Side-chain swaps in a minibinder against a family 3 solute-binding protein

This site asks a binder to cover nonpolar side chains that lie among polar groups, charges and exposed backbone, much of it in loops. Burying a greasy surface is generally favorable, but any polar group buried along with it gives up water and needs a new partner. The target is a solute-binding protein family 3/N-terminal domain-containing protein from Gammaproteobacteria, and the binder is a helical minibinder of 92 residues. All structures and binding effects here come from computation, not measurement.

Target sequence: MWQQVVLLSCLSFFAVAEPLDVQFQSKMSPDWLTREPAGNESLELSLMRLIFAHNSGLRPDFALVNHTKASELTRTSPNSCMASILKNPQREAEFLFSKPFSAIEGLKLYLPAESLFHQPLQSKLKQWGGKVRLRELLLTEPDFILGLDRERSYGSNLDLLFKENAVSRNLYFKQSGAQIARLWPMLQQHRVSAVLEYPFMLATTDASQLEGYSVAEAEPLQLAYFACNKSETGQAIIDQLNQSIESLVGTRGYLGLHLKTVPTERQQDFLQNYNRLMPGDLD

Starting binder: MKLTKEELDAIRKIMLEALAELGEDTPENVARVNALIDDLKANVEQKDIEEVFAEVMDFISSLGMSEDHTNLYQSGVARAFREIKERKKRES

Here is the predicted structure of the unmutated complex.
Amino acid sequence: MWQQVVLLSCLSFFAVAEPLDVQFQSKMSPDWLTREPAGNESLELSLMRLIFAHNSGLRPDFALVNHTKASELTRTSPNSCMASILKNPQREAEFLFSKPFSAIEGLKLYLPAESLFHQPLQSKLKQWGGKVRLRELLLTEPDFILGLDRERSYGSNLDLLFKENAVSRNLYFKQSGAQIARLWPMLQQHRVSAVLEYPFMLATTDASQLEGYSVAEAEPLQLAYFACNKSETGQAIIDQLNQSIESLVGTRGYLGLHLKTVPTERQQDFLQNYNRLMPGDLD
Amino acid sequence: MKLTKEELDAIRKIMLEALAELGEDTPENVARVNALIDDLKANVEQKDIEEVFAEVMDFISSLGMSEDHTNLYQSGVARAFREIKERKKRES
Repeated sequence: MWQQVVLLSCLSFFAVAEPLDVQFQSKMSPDWLTREPAGNESLELSLMRLIFAHNSGLRPDFALVNHTKASELTRTSPNSCMASILKNPQREAEFLFSKPFSAIEGLKLYLPAESLFHQPLQSKLKQWGGKVRLRELLLTEPDFILGLDRERSYGSNLDLLFKENAVSRNLYFKQSGAQIARLWPMLQQHRVSAVLEYPFMLATTDASQLEGYSVAEAEPLQLAYFACNKSETGQAIIDQLNQSIESLVGTRGYLGLHLKTVPTERQQDFLQNYNRLMPGDLD
Repeated sequence: MKLTKEELDAIRKIMLEALAELGEDTPENVARVNALIDDLKANVEQKDIEEVFAEVMDFISSLGMSEDHTNLYQSGVARAFREIKERKKRES
């Protein structure tokens, strides 16, 4: 009787569902997953190593193809996926998307640290829920001038705002090709009150020179996804990826990889946005 | 603060790897990255890290990639500059 119970328990360990074969149409060598990580490996690759180490439901294979070929294969082959893809409506019409697996910082409103506009902004932030409502700022502060690059998109919500006649007096459009380096002198000379820029564009700037605010009309993080073929197989692959993403996002190791990309002074703000926007149970 | 030629070679490696991760590593773009870094190395004594960073960010914007690929590429390369700057501050 005791020996029969032990034998039945041993046999149950062999009933495991077969992994799904998935073809990642990637920009990496086919053997990257089995090699030692480079010391300068990207955030996205490091996160993918954690995902594939965690997931037992997928058998990934990697094909080195360019972006055009990767998109074509993912459109036409039922078990094909791409990694590190930004989501937009056109791509959502073509592919199934996972939950986001990685994040980088989004646009912020930057002012000089000594700006007189900090006090009125701070007084309004509580009623604005901790984010600058840029439209209201532009309508209510007649001396506030936002510096913009005429040829740059700031996202659909902000681009629509910047076309409104009601705010046009408060906008300064740099004629062409401007980067943060070209708007920086104007900000320092008080020719504009503020600029919109990604925090990573301040990589070489002394953090004490500027103050950044979250913007209600902007995406707080830029999120990246897996994208798979619109098929039953593609959906099953997405479900497996989502299971691993949801399990990993809140872990110390997964979050820690993200935080290494963010300077210490910005980590609290990044973490607040990460906890709100990334999937997972943070209880 | 000044970069070294060795640090510029590290930036080159990161720039080429990040370009490839985006699927934007055409022979033309690879040649343009290498030409940029070669020029920066030839002028390494003449530019501080902020000037080099601005030139690299402007270069990335000039590649004609989509806005999302431009932002991802700039983000990855900017992290390399931040890490170099932080290391140099600790060592000084």

Each variant is built on the working design, the best one so far, and compared with it.

Predicted binding improves after R79Q, in helix 4 of the binder. The arginine rests against target T261. Glutamine keeps that contact and adds a hydrogen bond to the backbone of target K260, so a shorter, neutral amide may suit this spot better than a long cation. R79Q enters the working design.

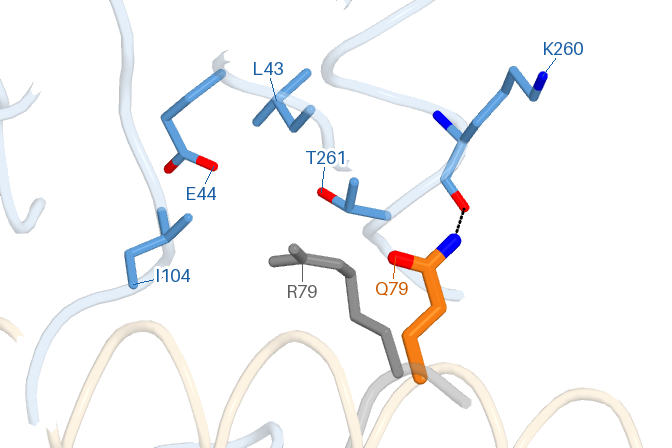
R79Q with target L43, E44, I104, K260 and T261; close-ups show the old side chain in gray, the new one in orange and target residues in blue. Only one of the repeated predictions is pictured each time, with dashes for its possible hydrogen bonds; the text goes by what most predictions agree on, which may be fewer bonds.

If F81Y is applied to helix 4, binding is expected to drop sharply. The phenylalanine lies against target T204, whereas the tyrosine variant cannot be placed reliably on the target. The added hydroxyl may be hard to accommodate, but there are no dependable contacts to confirm that. F81 stays.

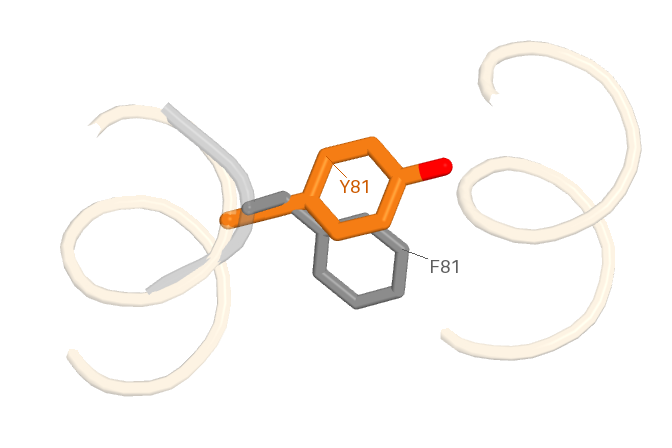
F81Y, with the old binder superimposed on the new pose and no target residue drawn.

For the S75H variant, modelled affinity rises substantially. The small serine in helix 4 reaches only target F200, while the histidine ring also meets target I104 and T261, probably filling space that serine leaves empty. Elsewhere, binder I14 gains a contact with target N40, and binder Q79 loses its hydrogen bond to target K260. The swap is kept.

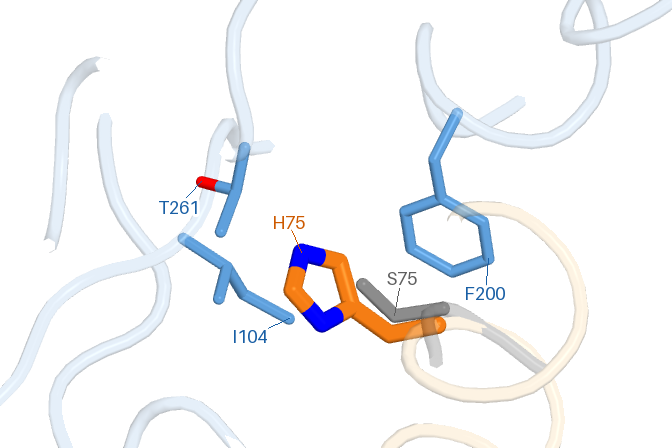
S75H with target I104, F200 and T261.

Should the binder carry E50D/D68A, its affinity is predicted to fall. In helix 3, D50 retains the glutamate's contact with target T204 and adds a hydrogen bond to it. In helix 4, A68 still touches target L86 but cannot form the aspartate's salt bridge to target R91. Either the shorter acid or the alanine could be responsible, since they change together. Neither is kept.

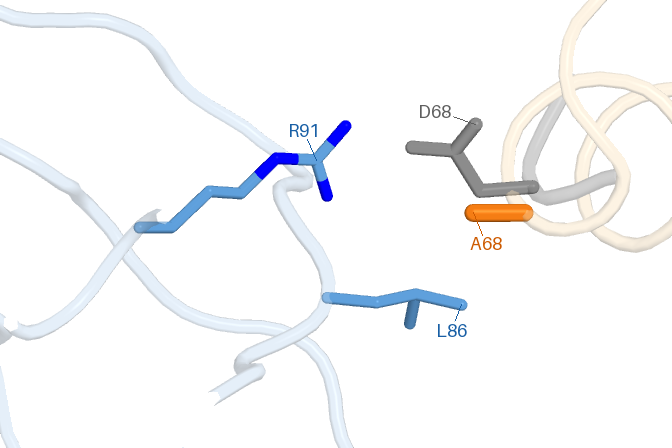
D68A with target L86 and R91.

Computed binding deteriorates after F81V. Valine only grazes target T204, where the phenylalanine sits snugly, and along the same helix binder N71 and Q74 stop packing against target Y198 and F200, respectively. Taken with the tyrosine result, this suggests that the position needs both the reach of a ring and a nonpolar tip. F81 stays again.

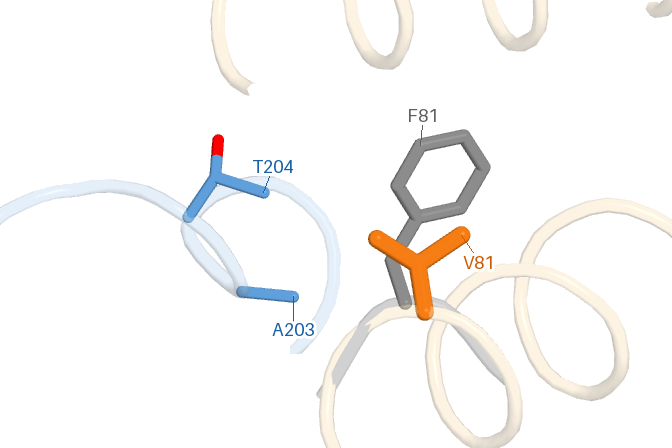
F81V with target A203 and T204.

If Q79I/R82V is introduced into helix 4, predicted binding goes down. I79 touches target T261 just as glutamine does. V82 meets target A203 but gives up the arginine's contact with target P263 and its hydrogen bond to the backbone of target K260. Binder Q74 also comes away from target F200. Losing a long hydrogen-bond donor is a plausible cost, though the effect cannot be assigned to one swap. The pair is dropped.

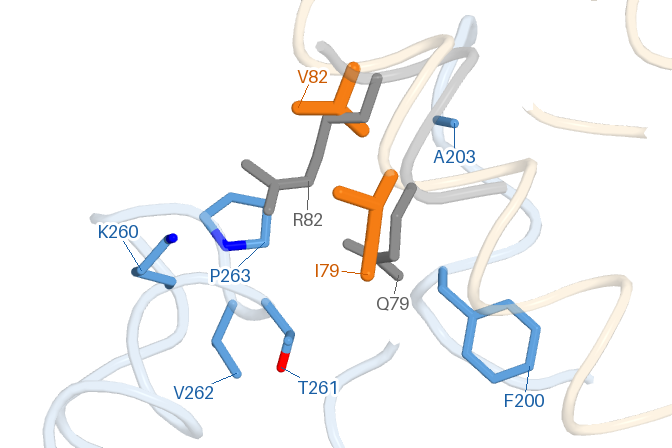
Q79I/R82V with target F200, A203, K260, T261, V262 and P263.

For the E17D variant, computed affinity stays level with the working design. Both acids hydrogen-bond from helix 1 to target N40, so the interaction appears to tolerate a side chain that is one methylene shorter. The working design retains E17.

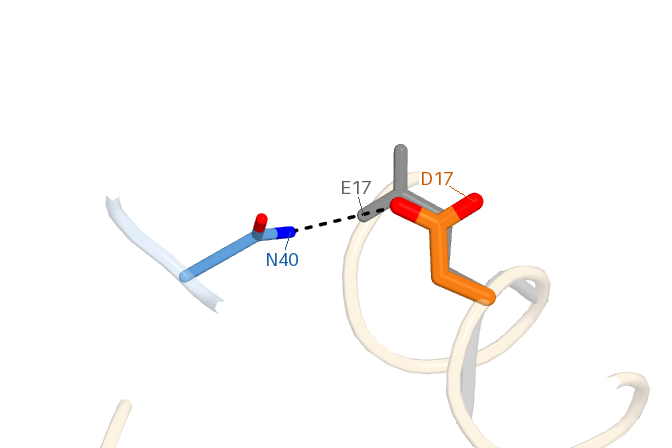
E17D with target N40.

Should the binder carry E67D, its affinity is expected to hold steady. Either acid at this helix 4 position only brushes target S153, which may be why length matters little. Binder L72 picks up a contact with target S84 without evident benefit, and the swap is not adopted.

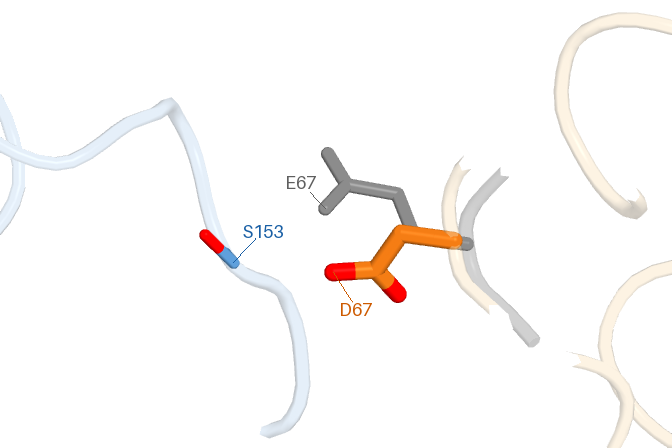
E67D with target S153.

Modelled binding improves after N71F/H75F, a pair about one turn apart on helix 4. N71 touches and hydrogen-bonds to target Y198; F71 gives up that bond but spreads across target I104, Y198, F200 and Q222. F75 keeps the histidine's contacts with target I104, F200 and T261 and extends to target L43. The rings probably suit this largely nonpolar patch by burying more of it, although neither can be credited alone. Elsewhere, target H67 gains a backbone-to-backbone hydrogen bond with binder G23 and a hydrogen bond with binder H69, and binder L72 meets target S84. Both swaps join the working design.

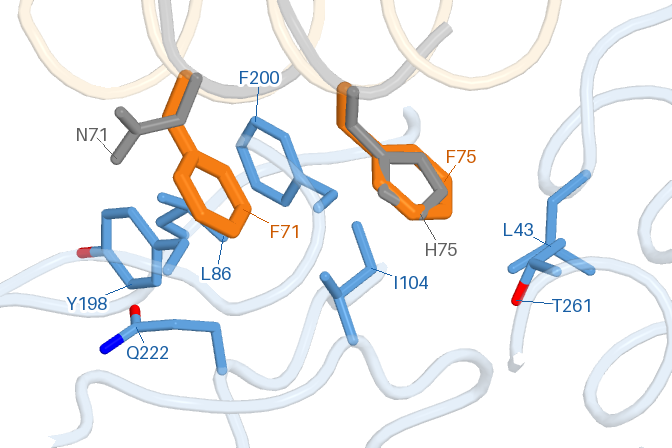
N71F/H75F with target L43, L86, I104, Y198, F200, Q222 and T261.

If D68P/E83K is applied to helix 4, predicted binding stays flat. Proline keeps the contact with target L86 but loses the salt bridge to target R91. E83 only skims target N40, and K83 finds no lasting partner. The hydrogen bonds to target H67 and the contact with target S84 also disappear. Unless something in this pair compensates, the salt bridge is dispensable, so its loss alone is a doubtful explanation for E50D/D68A. Neither swap is carried forward.

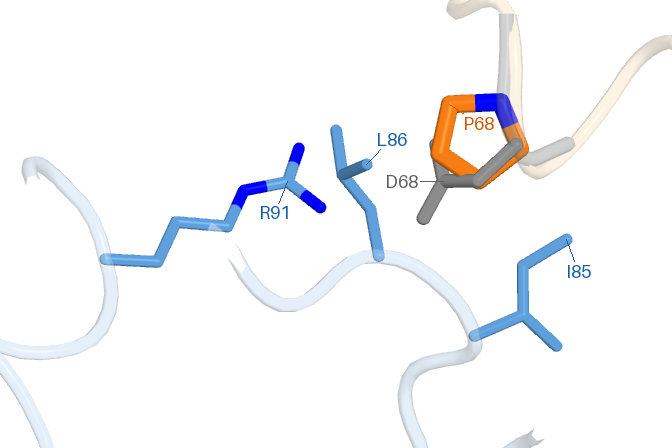
D68P with target I85, L86 and R91.

For the D58E variant, modelled affinity is essentially unchanged. The aspartate in helix 3 nestles against target Q179 and I180 and hydrogen-bonds to the backbone of target I180 and A181. The longer glutamate instead forms a salt bridge with target R182, while binder L72 leaves target S84. One polar arrangement seems to substitute for the other. D58 remains.

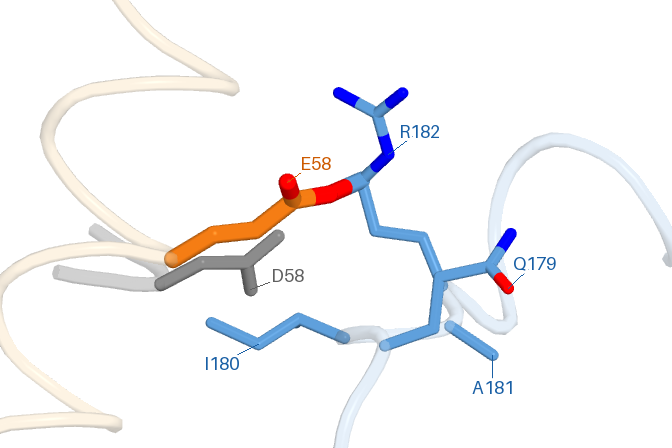
D58E with target Q179, I180, A181 and R182.

Should the binder carry E50M, its computed affinity holds steady. Methionine lies against target T204 as glutamate does, suggesting that this contact needs no charge. Hydrogen bonds from binder H69 to target H67 and from binder K85 to the backbone of target T204 are lost at no apparent net cost. E50 stays.

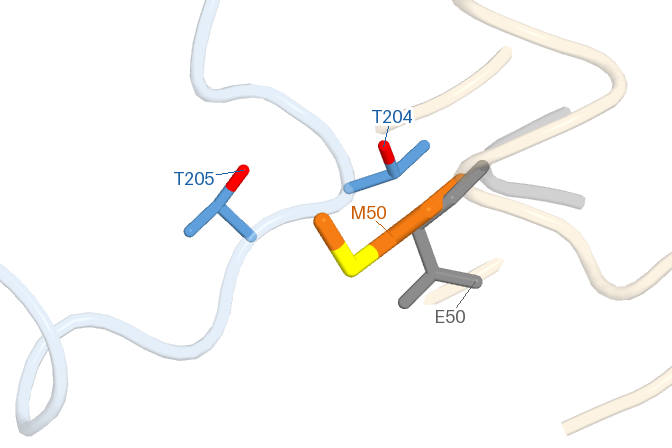
E50M with target T204 and T205.

Predicted binding remains comparable after E83T. The glutamate's glancing contact with target N40 gives way to a threonine with no consistent partner, and binder H69 loses its hydrogen bond to target H67. As in the variant containing lysine here, the position looks peripheral. The swap is left out.

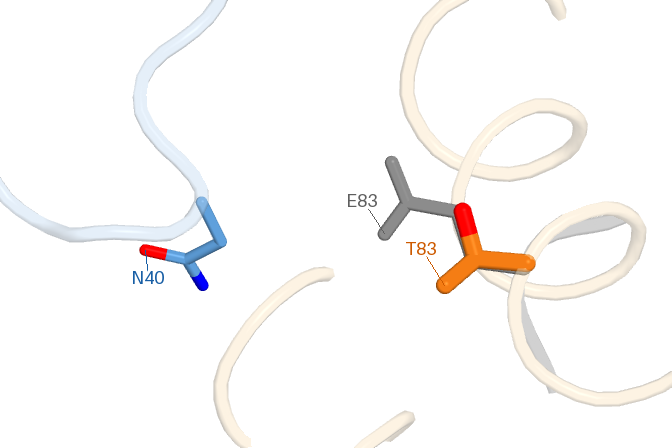
E83T with target N40.

If H69L is made in helix 4, binding is expected to stay flat. Leucine still leans on target H67 but cannot hydrogen-bond to it as histidine does, and binder L72 loses touch with target S84. Simple packing may be enough here. The working design keeps H69.

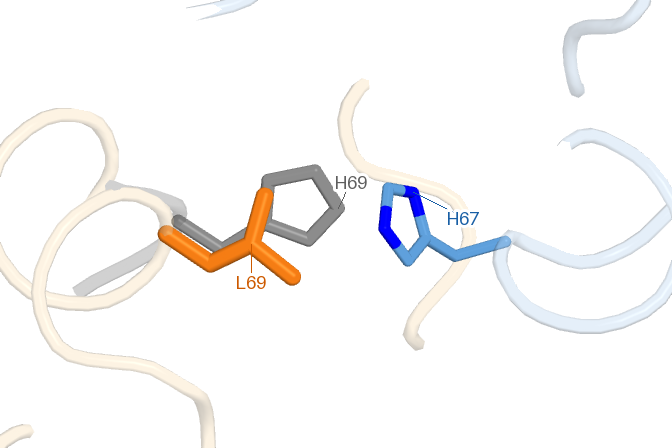
H69L with target H67.

The best design overall is the one reached with N71F/H75F. It differs from the start by N71F/S75F/R79Q and is predicted to bind far better, with a confidently modelled interface.

Final binder: MKLTKEELDAIRKIMLEALAELGEDTPENVARVNALIDDLKANVEQKDIEEVFAEVMDFISSLGMSEDHTFLYQFGVAQAFREIKERKKRES

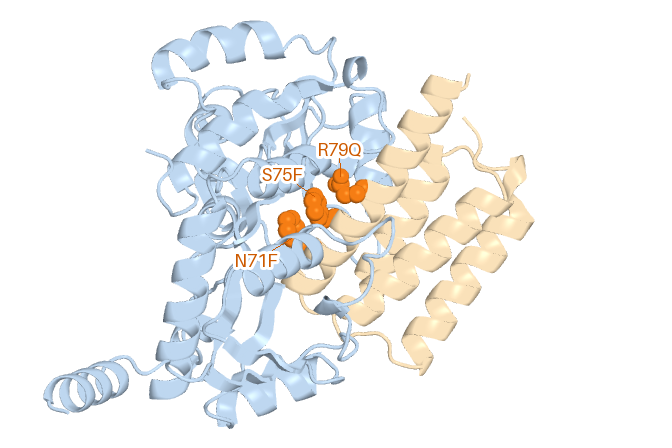
The whole final complex, with the target in pale blue, the binder in pale orange and the side chains that differ from the start as orange spheres.

For this target, the predictions favor a binder whose helix 4 lays aromatic rings over the patch around target I104, Y198 and F200. A ring at binder position 75 does much better than serine, and phenylalanines at both 71 and 75 do better still. They also favor phenylalanine at 81 against target T204, with glutamine at 79 and arginine at 82 offering hydrogen-bond donors near the backbone of target K260. From helix 3, binder I49, F53 and M57 add nonpolar packing around target M201 and T204, though no variant tests them.

Binder positions 17, 58, 67, 69 and 83 tolerate the swaps tried, and the modelled hydrogen bonds to target H67 appear optional. Positions 50 and 68 accept some changes, but not E50D/D68A together. The predictions also argue against branched nonpolar residues at 79 and 82 in combination, against valine at 81 and, most strongly, against tyrosine there.